User: The target is a GYD domain-containing protein from Bacillus: MQKYILLAKFNREGNVNIKNISERFSNLHKNYERFGGRILTAYAIVGEYDMVITFEAPDILAVKKIDLAGKLPGMVETKIFPLLDMGEFQQLVTEI
The starting binder is a nanobody: QVQLQESGGGLVQAGGSLRLSCAASEHRVLEGLSGWFRQAPGKEREFVAAINKSGSYTYYADSVKGRFTISRDNAKRTQYLQMSSLKPEDTAVYYCAARRNGGFSILAEDYDYWGQGTQVTVSS

A model of the two together, with the target as the first chain:
């Protein structure tokens, strides 16, 4: 399982539906789990983006399925980046 | 000073039920996300369940989904874990935990307050 960060920005449709956040968050977990992923952390952001989610997934195809399925309702835009643990990054630096 | 205290652990037969309680010493201890972790002998501590302050959001580990229910009573500064259809694999020390903030996390290192743990033993 590899770790990823997802930044989500709600469009107007997503913002109109914000009061259902608890139900939407539960459905969000199901979306990740359906494709073999799992949400590790989630926060609301005060800034350009609205939410940040860290998650794990088995491979990039799972990540793409999660992303596309999460966008089908047409409520969010996303950016996704793979993560390295700081320990892994520190070790990588010693090898160059 | 103990800030979270679990109670309700014990010995139960497989298929049985048990209700764990977790009382906070003061209101601020349960102002954020709270939940339960467990640790079986020789294993790392694992996430069991989480609940937000209002109780409107709950999340469960796959291994307990459908069998366990987390809830809270803010007036009593207490959260609960109702365990049903218990299996021998549920045998562990159960820890109540709470975060200062309400952000979701299943990572033990993100939790600020911890109880002492209560033993749950499920006999076959």
């Amino acid at each position: 399982m590899q770790k990823y960060i997802l930044l989500a920005k709600f469009n107007r449709e997503g913002n109109v539906n914000i009061k259902n956040i608890s139900e939407r968050f539960s459905n969000l977990h199901k979306n990740y789990e359906r494709f073999g992923g799992r949400i590790l952390t989630a926060y609301a952001i005060v800034g350009e983006y609205d939410m940040v989610i860290t998650f794990e997934a088995p491979d990039i195809l799972a990540v793409k399925k999660i992303d596309l399925a999460g966008k089908l309702p047409g409520m969010v835009e996303t950016k996704i980046f793979p993560l390295l643990d700081m320990g892994e990054f520190q070790q990588l630096v010693t090898e160059i | 000073q103990v800030q979270l205290q679990e109670s309700g652990g014990g010995l139960v037969q497989a298929g049985g039920s048990l209700r764990l309680s977790c009382a906070a010493s003061e209101h601020r201890v349960l102002e954020g996300l709270s939940g339960w972790f467990r640790q079986a002998p020789g294993k790392e501590r694992e996430f069991v369940a989480a609940i937000n302050k209002s109780g409107s959001y709950t999340y469960y580990a796959d291994s307990v989904k459908g069998r366990f229910t987390i809830s809270r009573d803010n007036a009593k500064r207490t959260q609960y874990l109702q365990m049903s259809s218990l299996k021998p694999e549920d045998t562990a020390v159960y820890y109540c935990a709470a975060r200062r903030n309400g952000g979701f996390s299943i990572l033990a290192e993100d939790y600020d307050y911890w109880g002492q743990g209560t033993q749950v033993t499920v006999s076959s």
How does it sit on the target?

Expert: All the structures and binding outcomes here are computed, and none is measured. Numbering runs sequentially along each chain, without an antibody scheme.

The binder's CDR3 lies along a target strand, where Phe104 and Ile106 make backbone hydrogen bonds to target Ala42 and Leu40. Binder Leu107 rests on target Thr41, while binder Arg99 and Asn101 meet target Tyr43.

CDR2 faces a helical stretch, with Ser56, Tyr57 and Tyr59 hydrogen bonding to target Ser22, His29 and Glu33, respectively. Glu33 also forms a salt bridge with the binder's framework Lys65 and lies near its like-charged Asp62. This design is the first running best.

User: Briefly, what is predicted for S56G/Y57D/Y59D/S105Y and binding?

Expert: The swaps impair it greatly. They remove all three CDR2 side chains that hydrogen bond to the helix, including two rings lying against target His29, and enlarge position 105 in CDR3. No reliable pose emerges. Lost packing and repulsion between the new aspartates and target Glu33 are plausible causes.

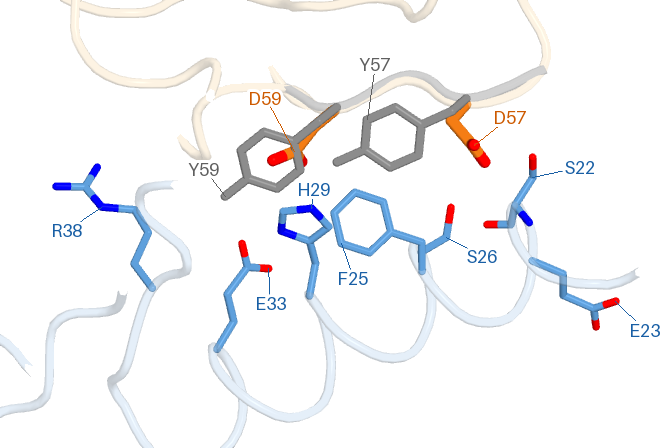
Y57D and Y59D overlaid on the earlier pose, with old side chains gray, new ones orange and target residues, including His29 and Glu33, blue. In every panel, a dashed line is a polar contact in that particular model; the text counts only contacts that most of the models share.

User: Does the S34T/S56G/Y57F/R100K mutant represent an improvement in predicted binding?

Expert: No, a large regression. Binder Ser34 and Arg100 have no stable target contact to lose, but the other swaps remove the hydroxyls that bond to target Ser22 and His29. That may matter, though the mutant's placement is uncertain and no swap can be blamed alone.

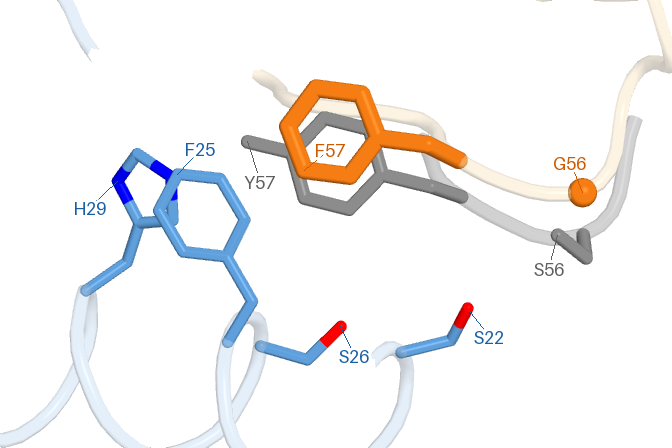
Y57F and S56G beside target Ser22, Phe25, Ser26 and His29.

User: Would S56G/N101Y be expected to bind any differently from the running best?

Expert: Yes, more weakly. Binder Ser56 bonds to target Ser22 and binder Asn101 leans on target Tyr43, whereas neither Gly56 nor Tyr101 keeps a consistent contact. Giving up a hold in each loop probably accounts for the loss.

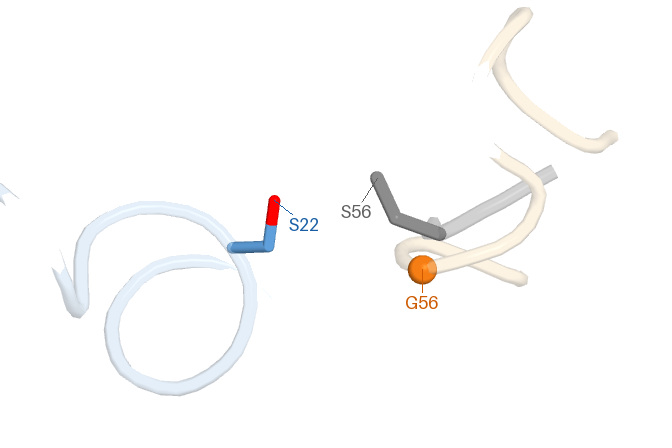
S56G beside target Ser22.

User: Tell me whether R99W/N101V gains or loses predicted affinity.

Expert: It loses affinity. Both original side chains lie against target Tyr43, and binder Arg99 also hydrogen bonds to it. The replacements give no dependable pose, so greater hydrophobicity alone seems insufficient beside this ring.

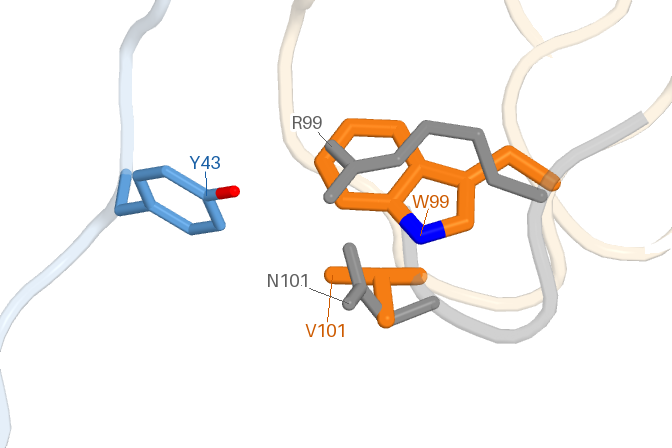
R99W and N101V around target Tyr43.

User: In short, what does N101Y/D110Y do to modelled binding?

Expert: It impairs it severely. Binder Asn101 rests on target Tyr43, while binder Asp110 only grazes that residue and Thr41. Two tyrosines might crowd this edge or reshape CDR3, but the mutant's position is too uncertain to tell.

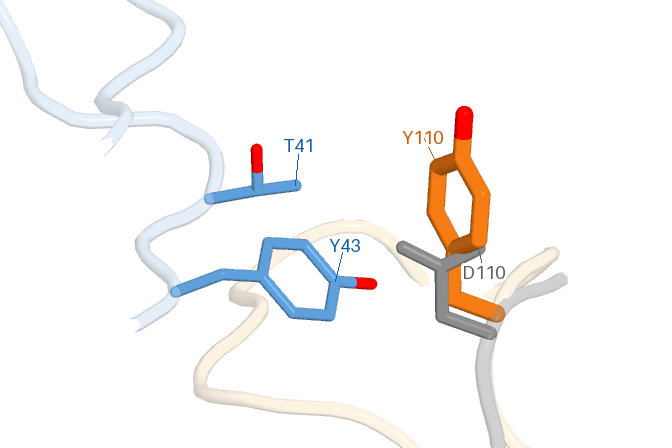
D110Y near target Thr41 and Tyr43.

User: Is Y57H/Y59G/F104W/D110W a predicted improvement?

Expert: No, a major regression, with no settled pose. Binder Phe104 nestles between the target's helix and strand, touching Phe25, His29 and Ile39 through Ala42, and tryptophan may fit poorly there. The mutant also replaces both tyrosines that meet target His29 and enlarges the peripheral binder Asp110, so the causes are entangled.

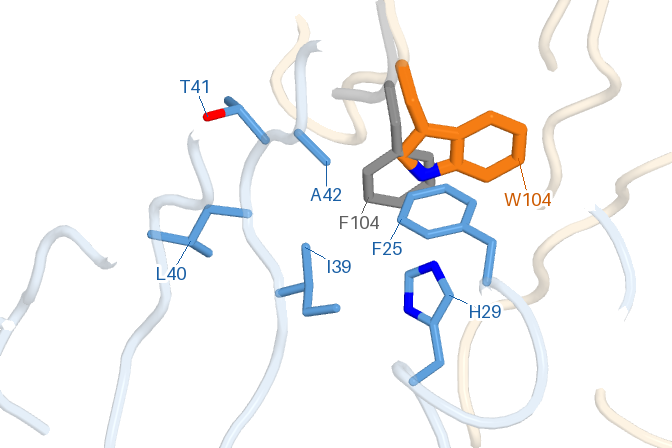
F104W superimposed on the earlier pose, among target Phe25, His29 and Ile39 through Ala42.

User: Would Y57F/R99M change how strongly the nanobody is predicted to bind?

Expert: Yes, it is expected to bind more weakly. Phenylalanine keeps the ring of binder Tyr57 but lacks the hydroxyl for bonding to target His29. Methionine lacks the charged, hydrogen-bonding tip of binder Arg99, the partner of target Tyr43. Those losses may contribute, although the new contacts cannot be read reliably.

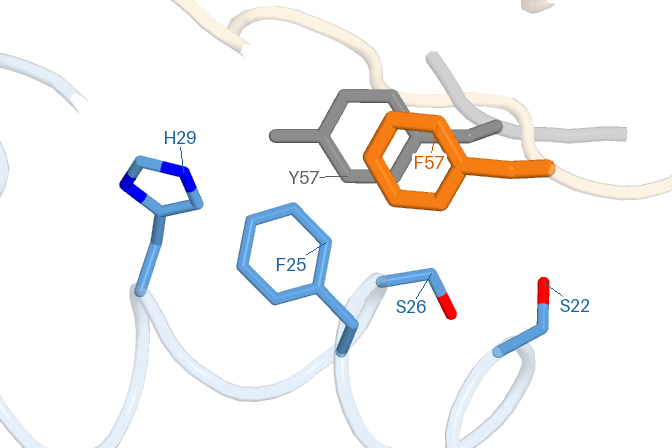
Y57F near target Phe25, Ser26 and His29.

User: Does I106Y/L107M gain or lose computed affinity?

Expert: It loses a great deal. Binder Ile106 sits against target Arg38 and Leu40, and binder Leu107 against target Thr41. The mutant has no trustworthy placement. Backbone hydrogen bonds need no particular side chain, but a bulky tyrosine could push the loop out of line with the strand.

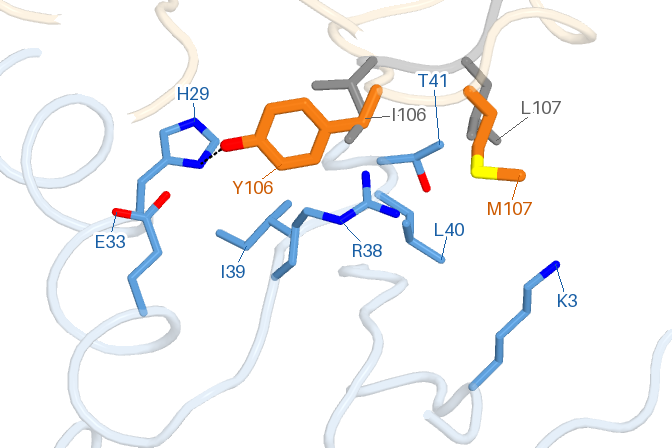
I106Y and L107M beside target Arg38, Ile39, Leu40 and Thr41.

User: Briefly, T58E/G103Q/F104W/S105T and predicted binding?

Expert: They impair it sharply. Binder Thr58 has no lasting contact, and Gly103 and Ser105 only brush the target strand, but those two flank the closely packed Phe104. Enlarging three consecutive residues may disturb the loop's pairing with target Ala42, though no clear pose confirms this.

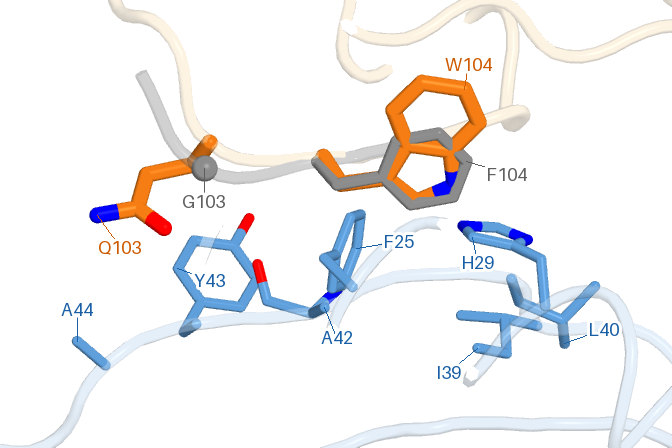
F104W and G103Q with target Phe25, His29, Ala42 and Tyr43.

User: Does E31R/Y57F/R99M/D110T represent an improvement in modelled binding?

Expert: Yes, an improvement, and all four swaps enter the running best. Binder Phe57 loses the hydrogen bond to target His29 but lies against Phe25, Ser26 and His29. Binder Met99 keeps the packing on target Tyr43 without the hydrogen bond, and binder Tyr59 gains packing against target Glu33.

Since Y57F/R99M alone does worse, E31R, D110T or both make the difference. The contacts hardly explain why: binder Arg31, like the glutamate before it, has no stable contact, and Thr110 only skims target Tyr43. Removing negative charge may help.

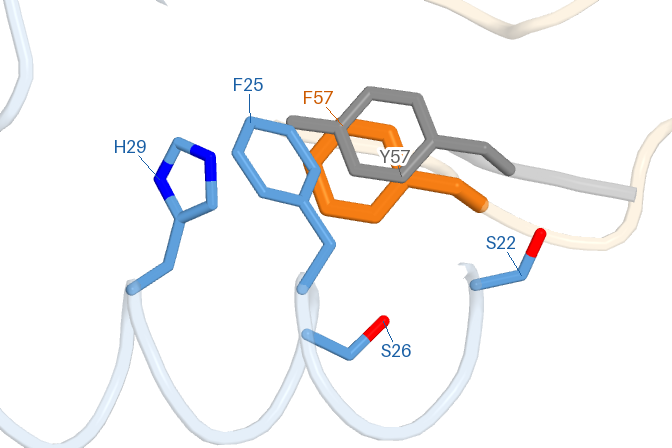
Y57F with target Ser22, Phe25, Ser26 and His29.

User: Would N101D/T110D be expected to bind differently from this running best?

Expert: Yes, far more weakly, and without a dependable pose. Binder Asn101 has no regular contact in the running best and Thr110 is marginal, so lost contacts explain little. Both swaps add negative charge to CDR3, which fits the idea that carboxylates are unwelcome near target Tyr43.

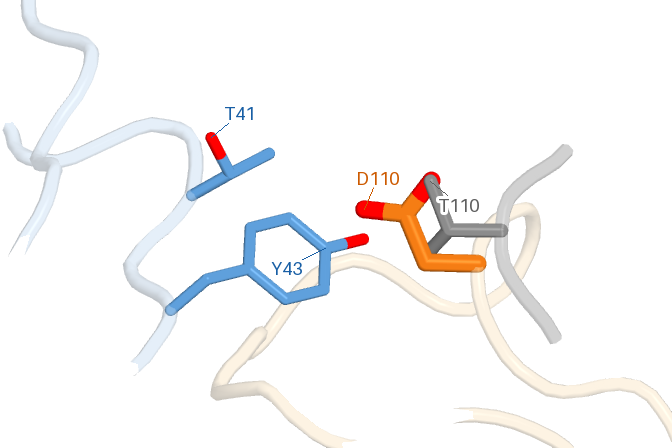
T110D near target Thr41 and Tyr43.

User: Tell me whether F57Y/G103S/S105A/I106V gains or loses modelled affinity.

Expert: It loses heavily, and its placement is unresolved. The swaps restore the hydroxyl at binder position 57, alter two residues that lightly touch the strand, and shorten Ile106. Valine may cover target Arg38 and Leu40 less well, or serine may restrict a turn that glycine allows.

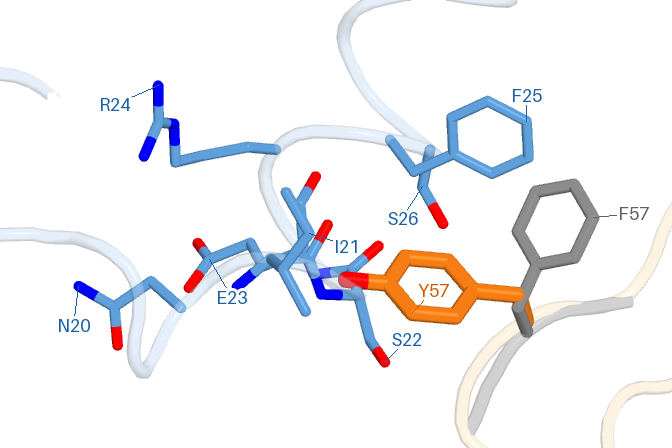
F57Y overlaid on the earlier pose, beside target Asn20 through Ser26.

User: In brief, how does S56V/G103W/F104Y/S105Y affect predicted binding?

Expert: It impairs it greatly. Valine cannot keep the side-chain bond from binder Ser56 to target Ser22, and F104Y adds a hydroxyl to a ring in largely nonpolar surroundings. With large new rings on either side, the loop may be overfilled, though no credible pose shows it.

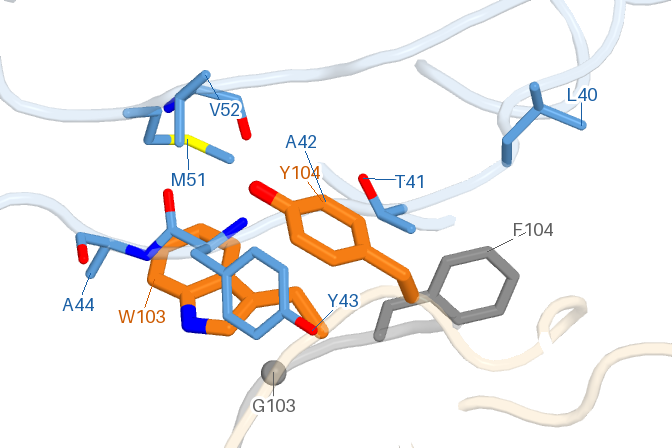
F104Y and G103W placed on the earlier pose, near target Leu40 through Ala44, Met51 and Val52.

User: Is N52W/S105N an improvement in computed binding?

Expert: No, a steep regression, with no well-defined pose. Binder Asn52 only grazes target Ser22, as binder Ser105 does target Leu40 and Thr41. Such light contacts don't explain the drop, although these positions may have little room for larger side chains.

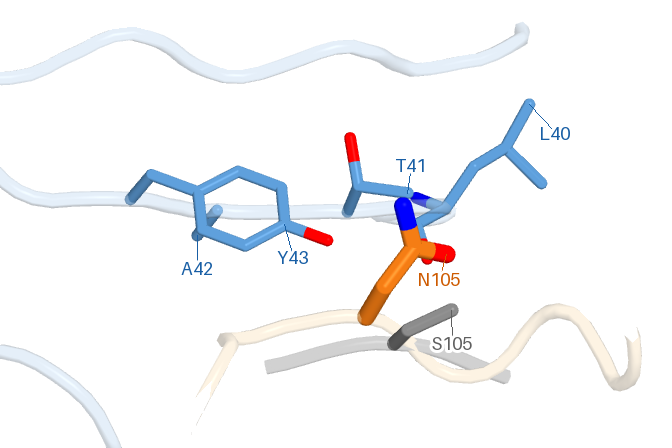
S105N superimposed on the earlier pose, alongside target Leu40 through Tyr43.

User: Would N52I/F104D leave predicted binding any different?

Expert: Yes, much weaker. Binder Asn52 is peripheral, but F104D replaces the ring that meets target Phe25, His29 and Ile39 with a short, charged group that is costly to bury. That is the likelier cause, though the swaps come together and the new arrangement is uncertain.

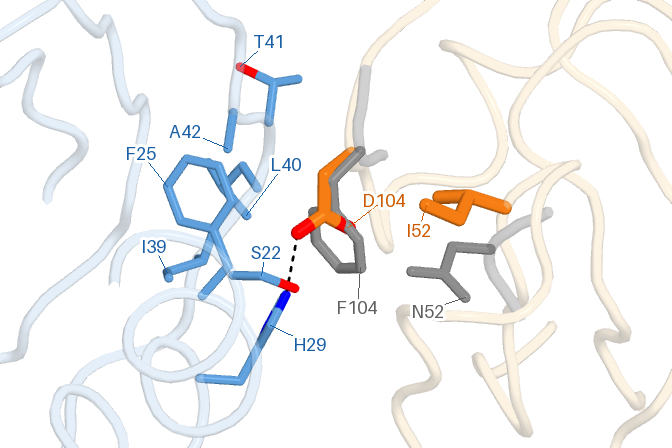
F104D and N52I with target Ser22, Phe25, His29 and Ile39 through Ala42.

User: Does Y59R/G103R gain or lose predicted affinity?

Expert: It loses by a wide margin. Binder Tyr59 lies against target His29 and Glu33 and hydrogen bonds to the latter. Arginine could in principle pair with that glutamate, but no convincing pose supports it. Losing the ring, or placing a charge beside target Ala42 through G103R, may be responsible.

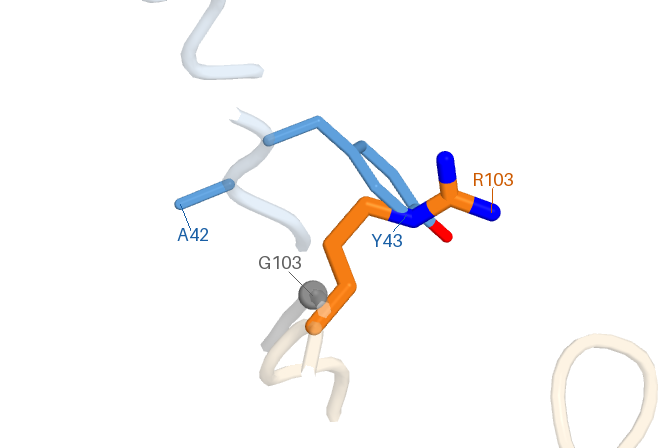
G103R overlaid on the earlier pose, beside target Ala42 and Tyr43.

User: Briefly, F57H/G103F and modelled binding?

Expert: The pair improves it, and both swaps join the running best. Where binder Gly103 only brushes the strand, Phe103 reaches target Ile21, Phe25, Ala42 and Met51 and adds a backbone hydrogen bond to Ala42. Binder His57 leaves target Phe25 and His29 to rest on Ser22, Glu23 and Ser26, hydrogen bonding to Ser26.

Binder Tyr59 trades its hold on target Glu33 for packing on Phe25, and binder Phe104 loses contact with target Thr41. Covering a hydrophobic patch and matching a polar ring to polar neighbors plausibly outweigh the losses, but neither swap is tested alone.

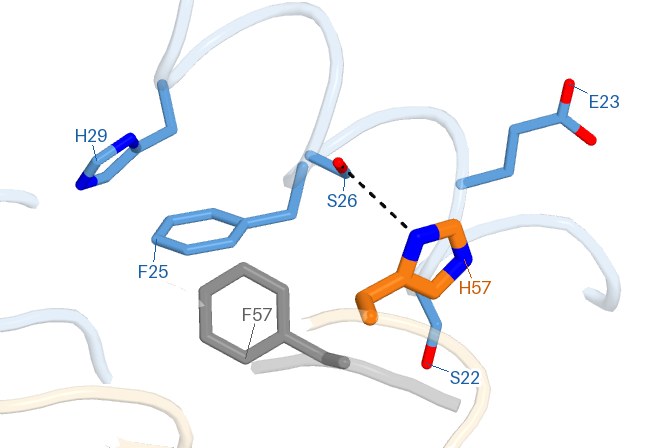
F57H beside target Ser22, Glu23, Phe25, Ser26 and His29.

User: Which design comes out best overall?

Expert: The one carrying E31R/Y57H/R99M/G103F/D110T relative to the start: QVQLQESGGGLVQAGGSLRLSCAASEHRVLRGLSGWFRQAPGKEREFVAAINKSGSHTYYADSVKGRFTISRDNAKRTQYLQMSSLKPEDTAVYYCAAMRNGFFSILAETYDYWGQGTQVTVSS
It is predicted to bind far better than the starting design, with moderate confidence in its interface.

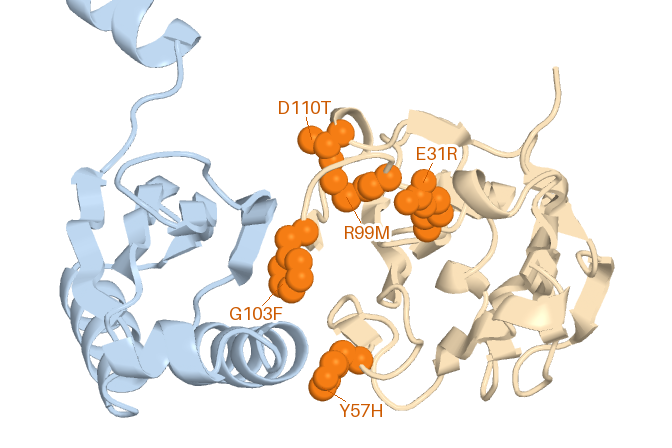
The whole final complex, with the target pale blue, the binder pale orange and side chains that differ from the start as orange spheres.

User: What does this target want from a binder?

Expert: The predictions favor a CDR3 that pairs its backbone with target Leu40 and Ala42 and covers the nearby nonpolar surface. Binder Phe103 reaches toward target Ile21 and Met51, and binder Phe104 toward target Phe25, His29 and Ile39. The binder's small Ser105 and aliphatic Ile106 and Leu107 then follow the strand.

At the helix, they favor binder His57 as a polar ring by target Ser26, binder Tyr59 against target Phe25 and His29, and binder Lys65 opposite target Glu33.

They disfavor mutants that replace binder Phe104, Tyr59, Ser56, Ser105 or Ile106, or add acidic residues to the contacting loops. Bulk at position 103 is no guarantee, since mutants with glutamine, arginine or tryptophan there fare badly. All these swaps come in combinations, so each warning depends on context: Y57F/R99M lowers predicted affinity alone, yet belongs to a mutant that raises it.